Shaping a nanobody against a fungal DRBM domain-containing protein

The starting design is a nanobody (VHH) that sits with all three CDR loops against the helices and neighboring loops of its target, a DRBM domain-containing protein from Sordariomycetidae. All structures here are computed, as is every verdict on whether a swap helps, harms or preserves binding; nothing was measured.

Target: MAYQTWQDKLEDACREVNIAAPIFQIVSDRRGGRTAWSSTVTVYGQAHSARFWYDGKNLHNAKEDAAEVALQWLGQPTGSSASAGSGSSPASSPSTAGAATAAGGRGGW

Starting design: QVQLVESGGALVQPGGSLRLSCAASGFTISKAPARWYRQAPGKEREWVAGMVPIIGSISYEDSVKGRFTISRDDARNTVYLQMNSLKPEDTAVYYCNVGLLKGYWGQGTQVTVSS

Folding the sequences together gives this model.
């Protein structure tokens, strides 16, 4: 079996629909003396923001989060899938990244 | 139970028309990208037409522009390929693909254009 990251999946999806490869940017924000990190990814000229903010130890998850958001936007079919995110989303403002790290991904592996 | 089934392939004379259908069951196609491919004997599969609803994109391979039209009927959960002014070089097995990251594929339907 082969693992694919959300970034790999998004790159493949963009290739499948014949649009330019995704472009990622890292963003930071200082909150209460700590730096929080997130990411946006641009697909077909539209920016998509990660759902959460992360501490520096989990920065790579910021790009994964953004990639998952963009892939869902692009139109991945969800067949018989019950809504995988049936719980409510965290507040739209950055959440405590450390607390969300294990649950921030879809857990696809 | 998740399936894509192509139909409508036939033997037709040059200049004729066919409409291919790609019916989905077990999932909804309404927002997913859809594409048609074809594979002639001894050749690699080639992309023919595609639509990406979220970005509003519909595109065609150059040799079929103006002759082929991709469409969808969300109520019937079906993608179509209307093929007009058919030529012998359009002879191939036609495949429907819906979704991303391999998505779902049908088994194909044979189109033969011969006098």
């Amino acid at each position: 079996m082969a693992y694919q990251t959300w970034q790999d999946k998004l790159e493949d999806a963009c290739r499948e629909v014949n649009i330019a490869a995704p472009i990622f940017q890292i963003v930071s924000d200082r909150r209460g003396g700590r730096t929080a990190w997130s990411s946006t990814v641009t697909v077909y000229g539209q920016a998509h923001s990660a759902r959460f903010w992360y501490d520096g130890k989990n920065l790579h998850n910021a790009k994964e989060d953004a990639a998952e958001v963009a892939l869902q936007w692009l139109g991945q079919p969800t067949g018989s899938s019950a809504s995988a995110g049936s719980g409510s989303s965290p507040a739209s403002s950055p959440s405590t990244a450390g607390a969300a790290t294990a649950a921030g991904g879809r857990g696809g592996w | 139970q998740v399936q894509l089934v192509e139909s409508g392939g036939a033997l037709v004379q040059p200049g004729g028309s066919l409409r291919l259908s790609c019916a989905a069951s077990g999932f909804t196609i309404s927002k997913a990208p859809a594409r048609w491919y074809r594979q002639a004997p001894g050749k690699e599969r080639e992309w023919v037409a595609g639509m990406v609803p979220i970005i509003g994109s519909i595109s065609y391979e150059d040799s079929v522009k103006g002759r082929f039209t991709i469409s969808r009927d969300d109520a019937r959960n079906t993608v179509y390929l209307q093929m007009n002014s058919l030529k012998p070089e359009d002879t191939a097995v036609y495949y429907c693909n819906v979704g991303l990251l391999k998505g779902y594929w049908g088994q194909g339907t044979q189109v033969t254009v011969s006098s």

Numbering runs sequentially along each chain, not by an antibody scheme. In CDR1, Ala32 and Pro33 rest on the target's Pro77 and Gly75, and Arg35 forms a salt bridge with its helical Glu16. In CDR2, Val52 meets the target's Val17, Ile54 its Trp73 and Leu74, and Ile55 its Tyr44. In CDR3, Leu100 and Leu101 lie against the target's helices. Each step alters the baseline, the best design so far, which is initially this one.

1. What does F27I do in CDR1, where Phe27 grazes the target's Pro77 and Gly79? Predicted binding is essentially unchanged, and the baseline stays. Ile27 packs against Pro77, which suggests that an aliphatic side chain serves about as well as a ring here.

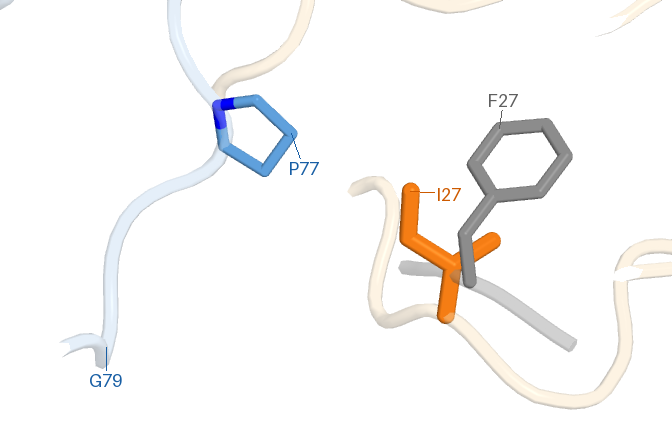
F27I near the target's Pro77 and Gly79, with the old side chain gray, the new one orange and target residues blue. Only one of the repeated predictions is pictured each time, with dashes for its possible hydrogen bonds; the description keeps to bonds found in a majority of the models.

2. How does G99D fare in CDR3, where Gly99 has no steady target contact? It is predicted to weaken binding and is dropped. No reliable pose emerges, so contacts cannot explain the loss. The loop may need glycine's flexibility or lack room for a charged side chain.

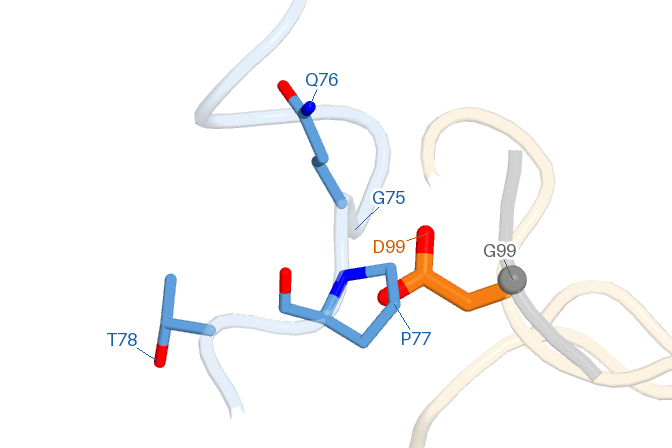
G99D beside target residues Gly75 to Thr78, with the designs superimposed.

3. What follows from G26Y with L100Q? The binder's Gly26 brushes the target's Gly79 and Ser80, while Leu100 packs against Ala13 and Leu74. The pair is predicted to bind far worse, with no dependable pose, and is discarded. A polar amide may suit that nonpolar patch poorly, though Tyr26 could also be responsible.

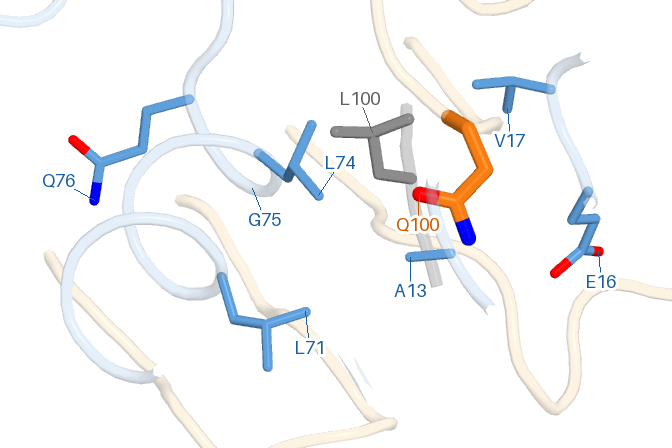
L100Q near the target's Ala13, Leu71 and Leu74.

4. What about K31T, I54F and L101I together? Lys31 grazes the target's Gly75, and Ile54 lies on Trp73 and Leu74. Leu101 packs against Lys9, Asp12 and Ala13, and its backbone hydrogen-bonds to Glu16. Predicted binding is reduced, so the baseline holds. The placement is uncertain; a bulkier ring at 54 or earlier branching at 101 might disturb the fit, but neither is tested alone.

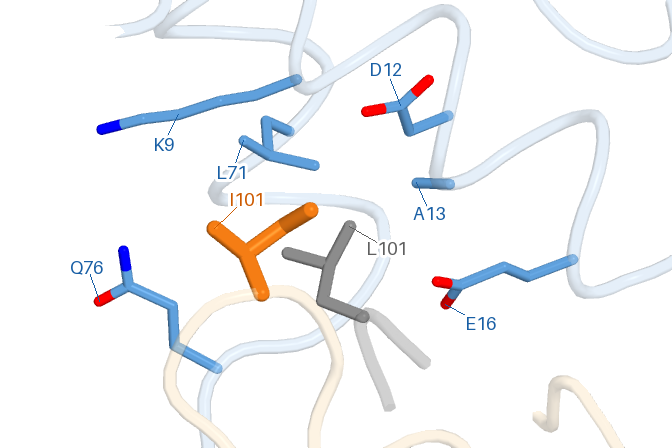
L101I near the target's Lys9, Asp12, Ala13 and Glu16.

5. Where do P33D and K102M lead? Pro33 rests on the target's Gly75, and Lys102 in CDR3 has no lasting contact. This variant is a much poorer predicted binder, lacks a credible pose and is set aside. A carboxylate could be costly near the target's Val17 and Leu74, although the two swaps cannot be separated.

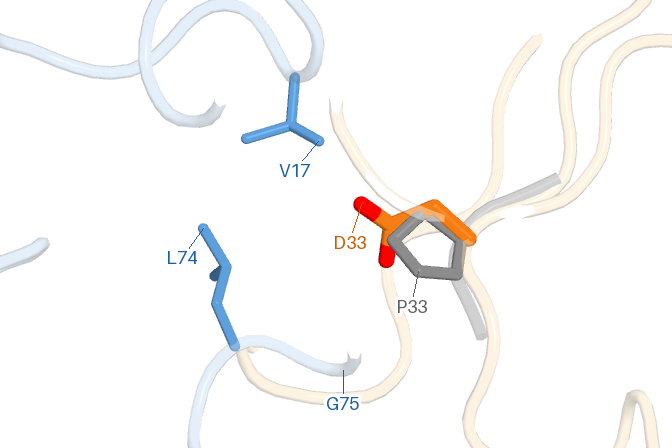
P33D near the target's Val17, Leu74 and Gly75, with the designs superimposed.

6. What does R35L do at the position that forms a salt bridge with the target's Glu16? Predicted binding is weaker, and Arg35 stays. No convincing pose is found. Leucine cannot pair with a carboxylate, so losing the salt bridge is the likely cause.

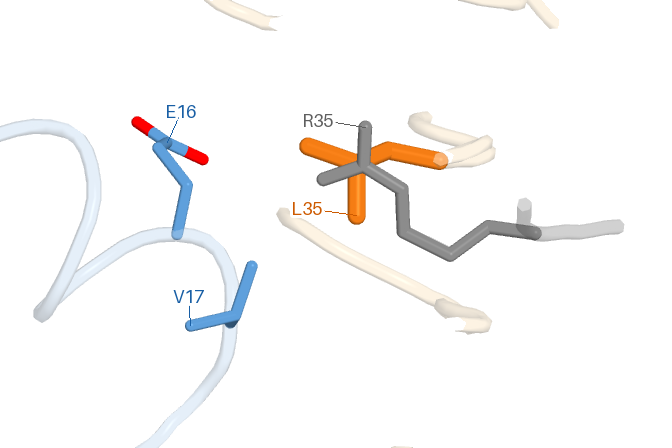
R35L beside the target's Glu16 and Val17.

7. How do G26Y, G99N and L101G fare together? Gly26 skims the target's Gly79 and Ser80, Gly99 has no steady partner, and Leu101 covers Lys9, Asp12 and Ala13. The trio is predicted to bind worse and is dropped, with its position unresolved. Removing a side chain and filling both glycine sites could reshape the loops, but no single swap can be blamed.

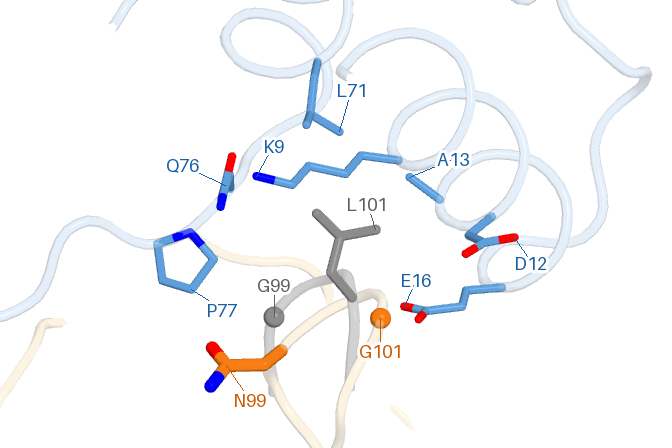
L101G and G99N near the target's Lys9, Ala13, Glu16 and Pro77, with the designs superimposed.

8. What comes of V52T with L101F? Val52 packs on the target's Val17, and Leu101 lies along the same helix. The pair is predicted to weaken binding and is not kept. No trustworthy pose appears. Threonine puts a hydroxyl into a nonpolar contact and phenylalanine adds bulk, and either might matter.

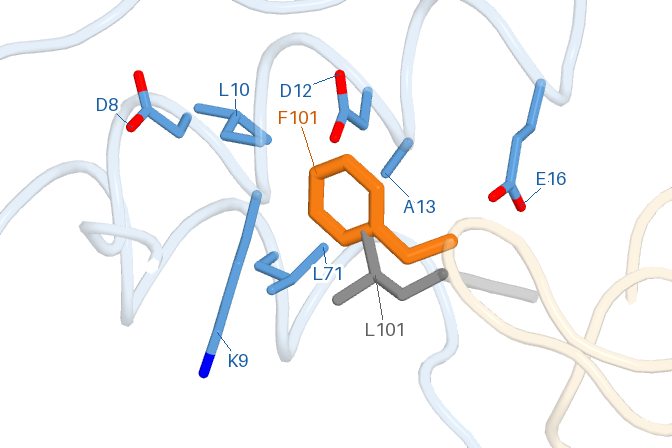
L101F near the target's Lys9, Asp12, Ala13 and Glu16, with the designs superimposed.

9. What does R35K do in place of the arginine that pairs with the target's Glu16? Predicted binding stays about level, so the baseline keeps Arg35. Lys35 makes the salt bridge and packs against Glu16. The pose shifts, bringing the binder's framework Trp47 onto the target's Asn18 and its Ile55 onto Ile19. Taken with step 6, this suggests that positive charge is what counts here.

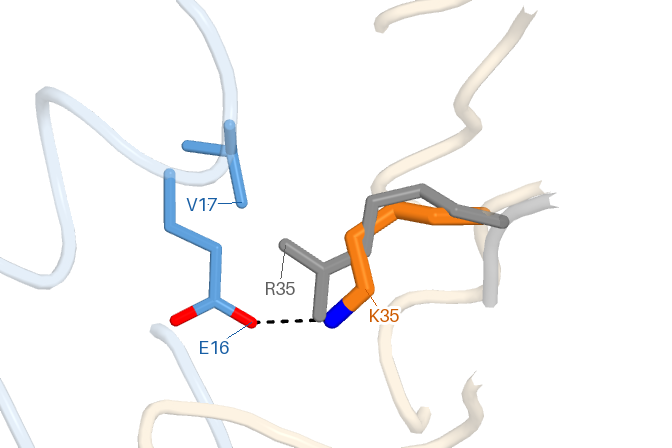
R35K beside the target's Glu16 and Val17.

10. What about P33N with L101V, replacing the residues on the target's Gly75 and on its Lys9, Asp12 and Ala13? The result is a poorer predicted binder with no settled pose, and it is discarded. Valine may reach the helix less well, or asparagine may fit badly at 33.

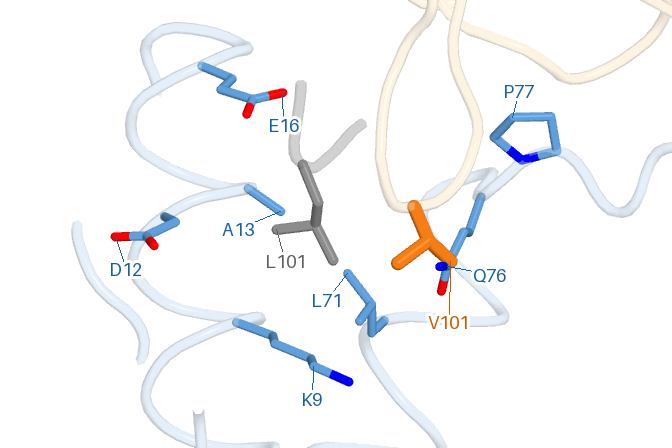
L101V near the target's Lys9, Asp12, Ala13 and Glu16, with the designs superimposed.

11. How does L100H fare where leucine packs against the target's Ala13 and Leu74? Predicted binding is reduced, and Leu100 remains. The variant cannot be placed reliably. As with glutamine in step 3, a more polar side chain seems ill suited to this hydrophobic patch, and here the swap stands alone.

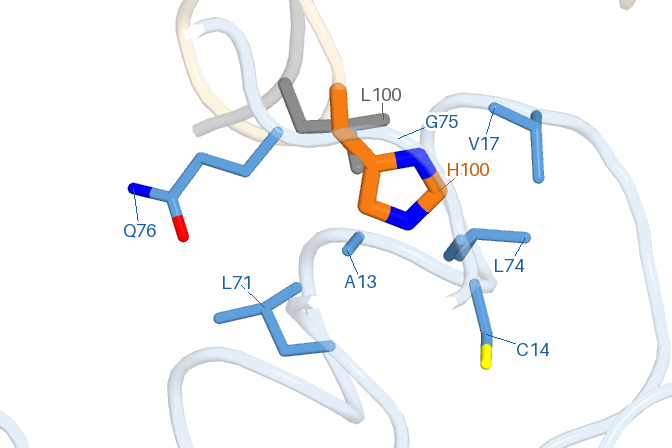
L100H near the target's Ala13, Val17, Leu71 and Leu74, with the designs superimposed.

12. What follows from P33L with G99N? Pro33 touches the target's Gly75, while Gly99 makes no steady contact. This pair is predicted to bind worse and is dropped. Without a firm pose the cause is open, though step 2 hints that replacing Gly99 can carry a cost by itself.

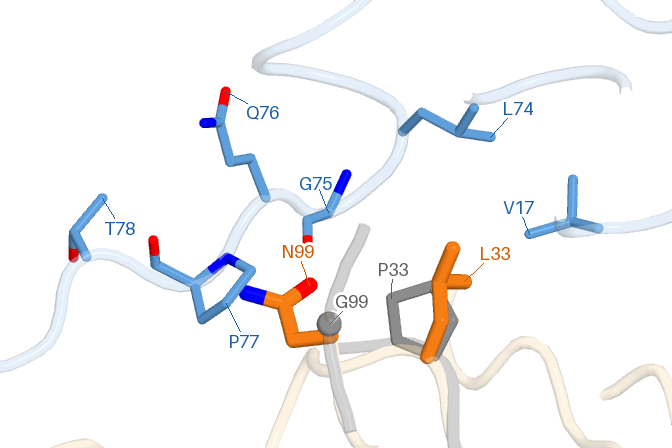
P33L and G99N near target residues Val17 and Leu74 to Thr78, with the designs superimposed.

13. What does P33F do where proline lies on the target's Gly75? It is predicted to weaken binding, leaving the baseline in place. No clear pose results. The aromatic ring may be too large for a position so close to the target's backbone.

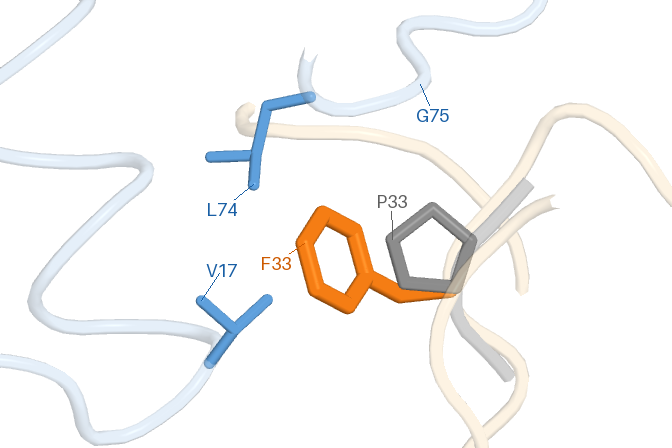
P33F near the target's Val17, Leu74 and Gly75, with the designs superimposed.

14. Where do G99D and Y104A lead in CDR3? Gly99 has no regular partner, and Tyr104 lightly touches the target's Pro77. Predicted binding is weaker, the pose is uncertain, and neither swap is kept. G99D had a similar effect alone, so this says little about the tyrosine.

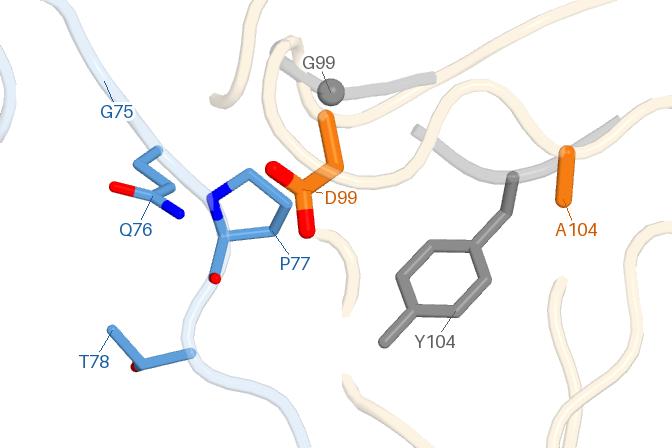
Y104A and G99D beside target residues Gly75 to Thr78, with the designs superimposed.

15. How do F27L, I55L and L101H fare together? Phe27 grazes the target's Pro77 and Gly79, Ile55 packs on Tyr44, and Leu101 on Lys9, Asp12 and Ala13. This is a poorer predicted binder, and the baseline stands. With several changes and no reliable pose, the contacts offer no explanation.

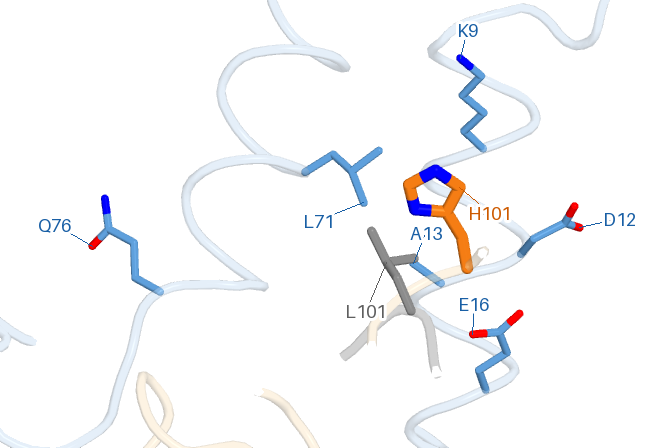
L101H near the target's Lys9, Asp12, Ala13 and Glu16.

16. What does P33V do where proline lies on the target's Gly75? Predicted binding is greatly improved, and this variant becomes the baseline. Val33 forms a backbone-to-backbone hydrogen bond with Gly75, plausibly through the amide NH that proline lacks. The other replacements at 33 also have that NH, so the side chain probably matters too: valine is compact and nonpolar, and it favors an extended backbone.

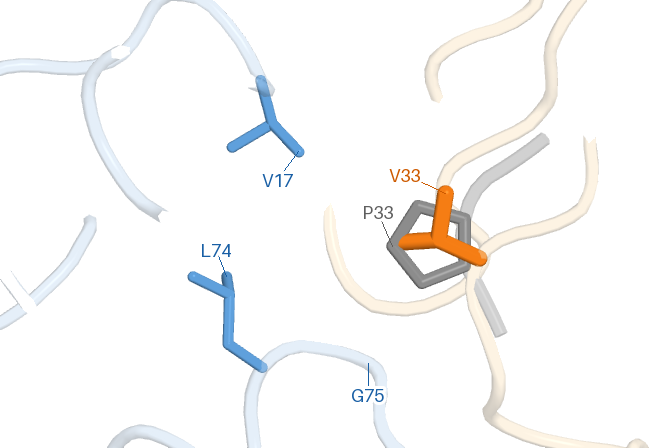
P33V near the target's Val17, Leu74 and Gly75.

17. What comes of L101N with K102N? Leu101 packs on the target's Lys9, Asp12 and Ala13, with a backbone hydrogen bond to Glu16, while Lys102 has no steady contact. The pair is predicted to strengthen binding and joins Val33 in the baseline. Asn101 keeps the Glu16 bond and the Lys9 packing, and adds a hydrogen bond to the backbone of Lys9. Asn102 just brushes Glu16, and the binder's Arg35 loses its packing against that residue. A small amide may suit this polar stretch of helix, but the gain belongs to the pair.

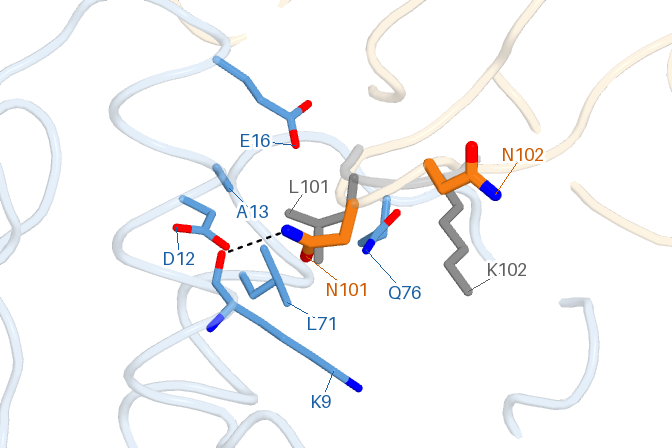
L101N and K102N near the target's Lys9, Asp12, Ala13 and Glu16.

18. What about K31G, A34K and I54V together? In the baseline, Lys31 grazes the target's Leu74 and Gly75, Ala34 has no steady contact, and Ile54 packs on Trp73. The trio is predicted to bind better and is carried forward. Val54 packs on both Trp73 and Leu74, Gly31 keeps the same light touch, and Lys34 finds no lasting partner. The shorter valine may seat more snugly, but these small contact changes do not settle which swap helps.

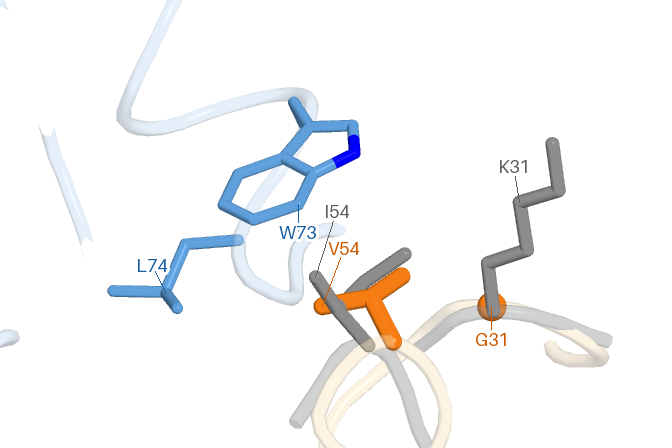
I54V and K31G near the target's Trp73 and Leu74, with the designs superimposed.

19. How do T28S, V54I and N101R fare together? Thr28 shares a backbone hydrogen bond with the target's Thr78, Val54 packs on Trp73 and Leu74, and Asn101 hydrogen-bonds to Lys9 and Glu16. Predicted binding is far weaker, with no dependable pose, so the baseline stays. A long, positive arginine beside Lys9 might disrupt the fit that asparagine makes, though the other swaps may contribute.

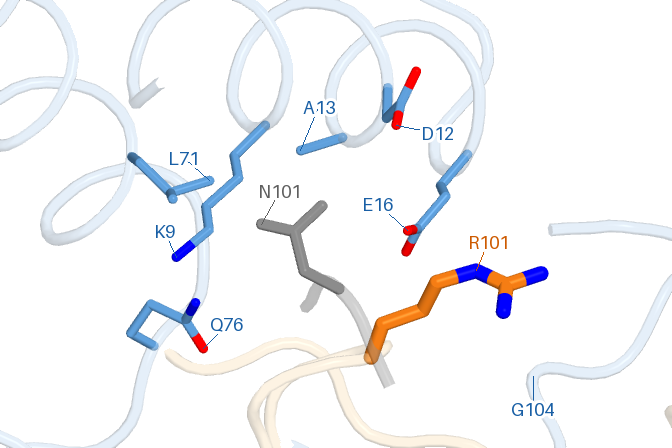
N101R near the target's Lys9, Asp12, Ala13 and Glu16, with the designs superimposed.

The best design overall comes from step 18 and carries K31G, P33V, A34K, I54V, L101N and K102N. It is predicted to bind far better than the start, and its interface is modelled with confidence.

Final design: QVQLVESGGALVQPGGSLRLSCAASGFTISGAVKRWYRQAPGKEREWVAGMVPVIGSISYEDSVKGRFTISRDDARNTVYLQMNSLKPEDTAVYYCNVGLNNGYWGQGTQVTVSS

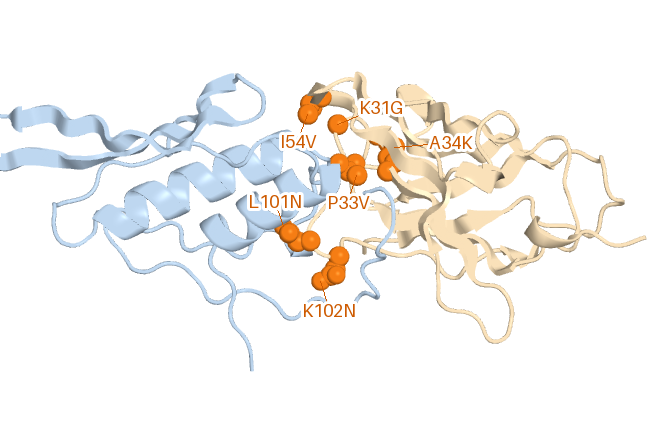
The whole final complex, with the target pale blue, the binder pale orange and side chains that differ from the start as orange spheres.

Along the target's loop from Gly75 to Thr78, the predictions favor backbone pairing: the binder's Val33 with Gly75, Leu100 with Gln76 and Thr28 with Thr78. Valine at 33 is the clearest single gain. The binder's Phe27, Ala32, Val98 and Tyr104 gather around the target's Pro77, and isoleucine also serves at 27.

On the helices, the predictions favor a positive side chain at 35 for the target's Glu16, and leucine at 100 for the nonpolar patch of Ala13, Leu71 and Leu74. Asparagine at 101, tested alongside Asn102, suits Lys9 and Glu16. Aliphatic CDR2 residues complete the core, with Val52 on the target's Val17, Val54 on Trp73 and Leu74, and Ile55 on Tyr44. The binder's Trp47, Val52, Ser57 and Ser59 also meet the target's tail, Gly107 to Trp109, though no step probes that contact on its own.

The predictions argue against a large ring at 33, losing the charge at 35, aspartate in place of Gly99 and polar replacements for Leu100. Swaps that fared poorly only in combination remain unresolved individually.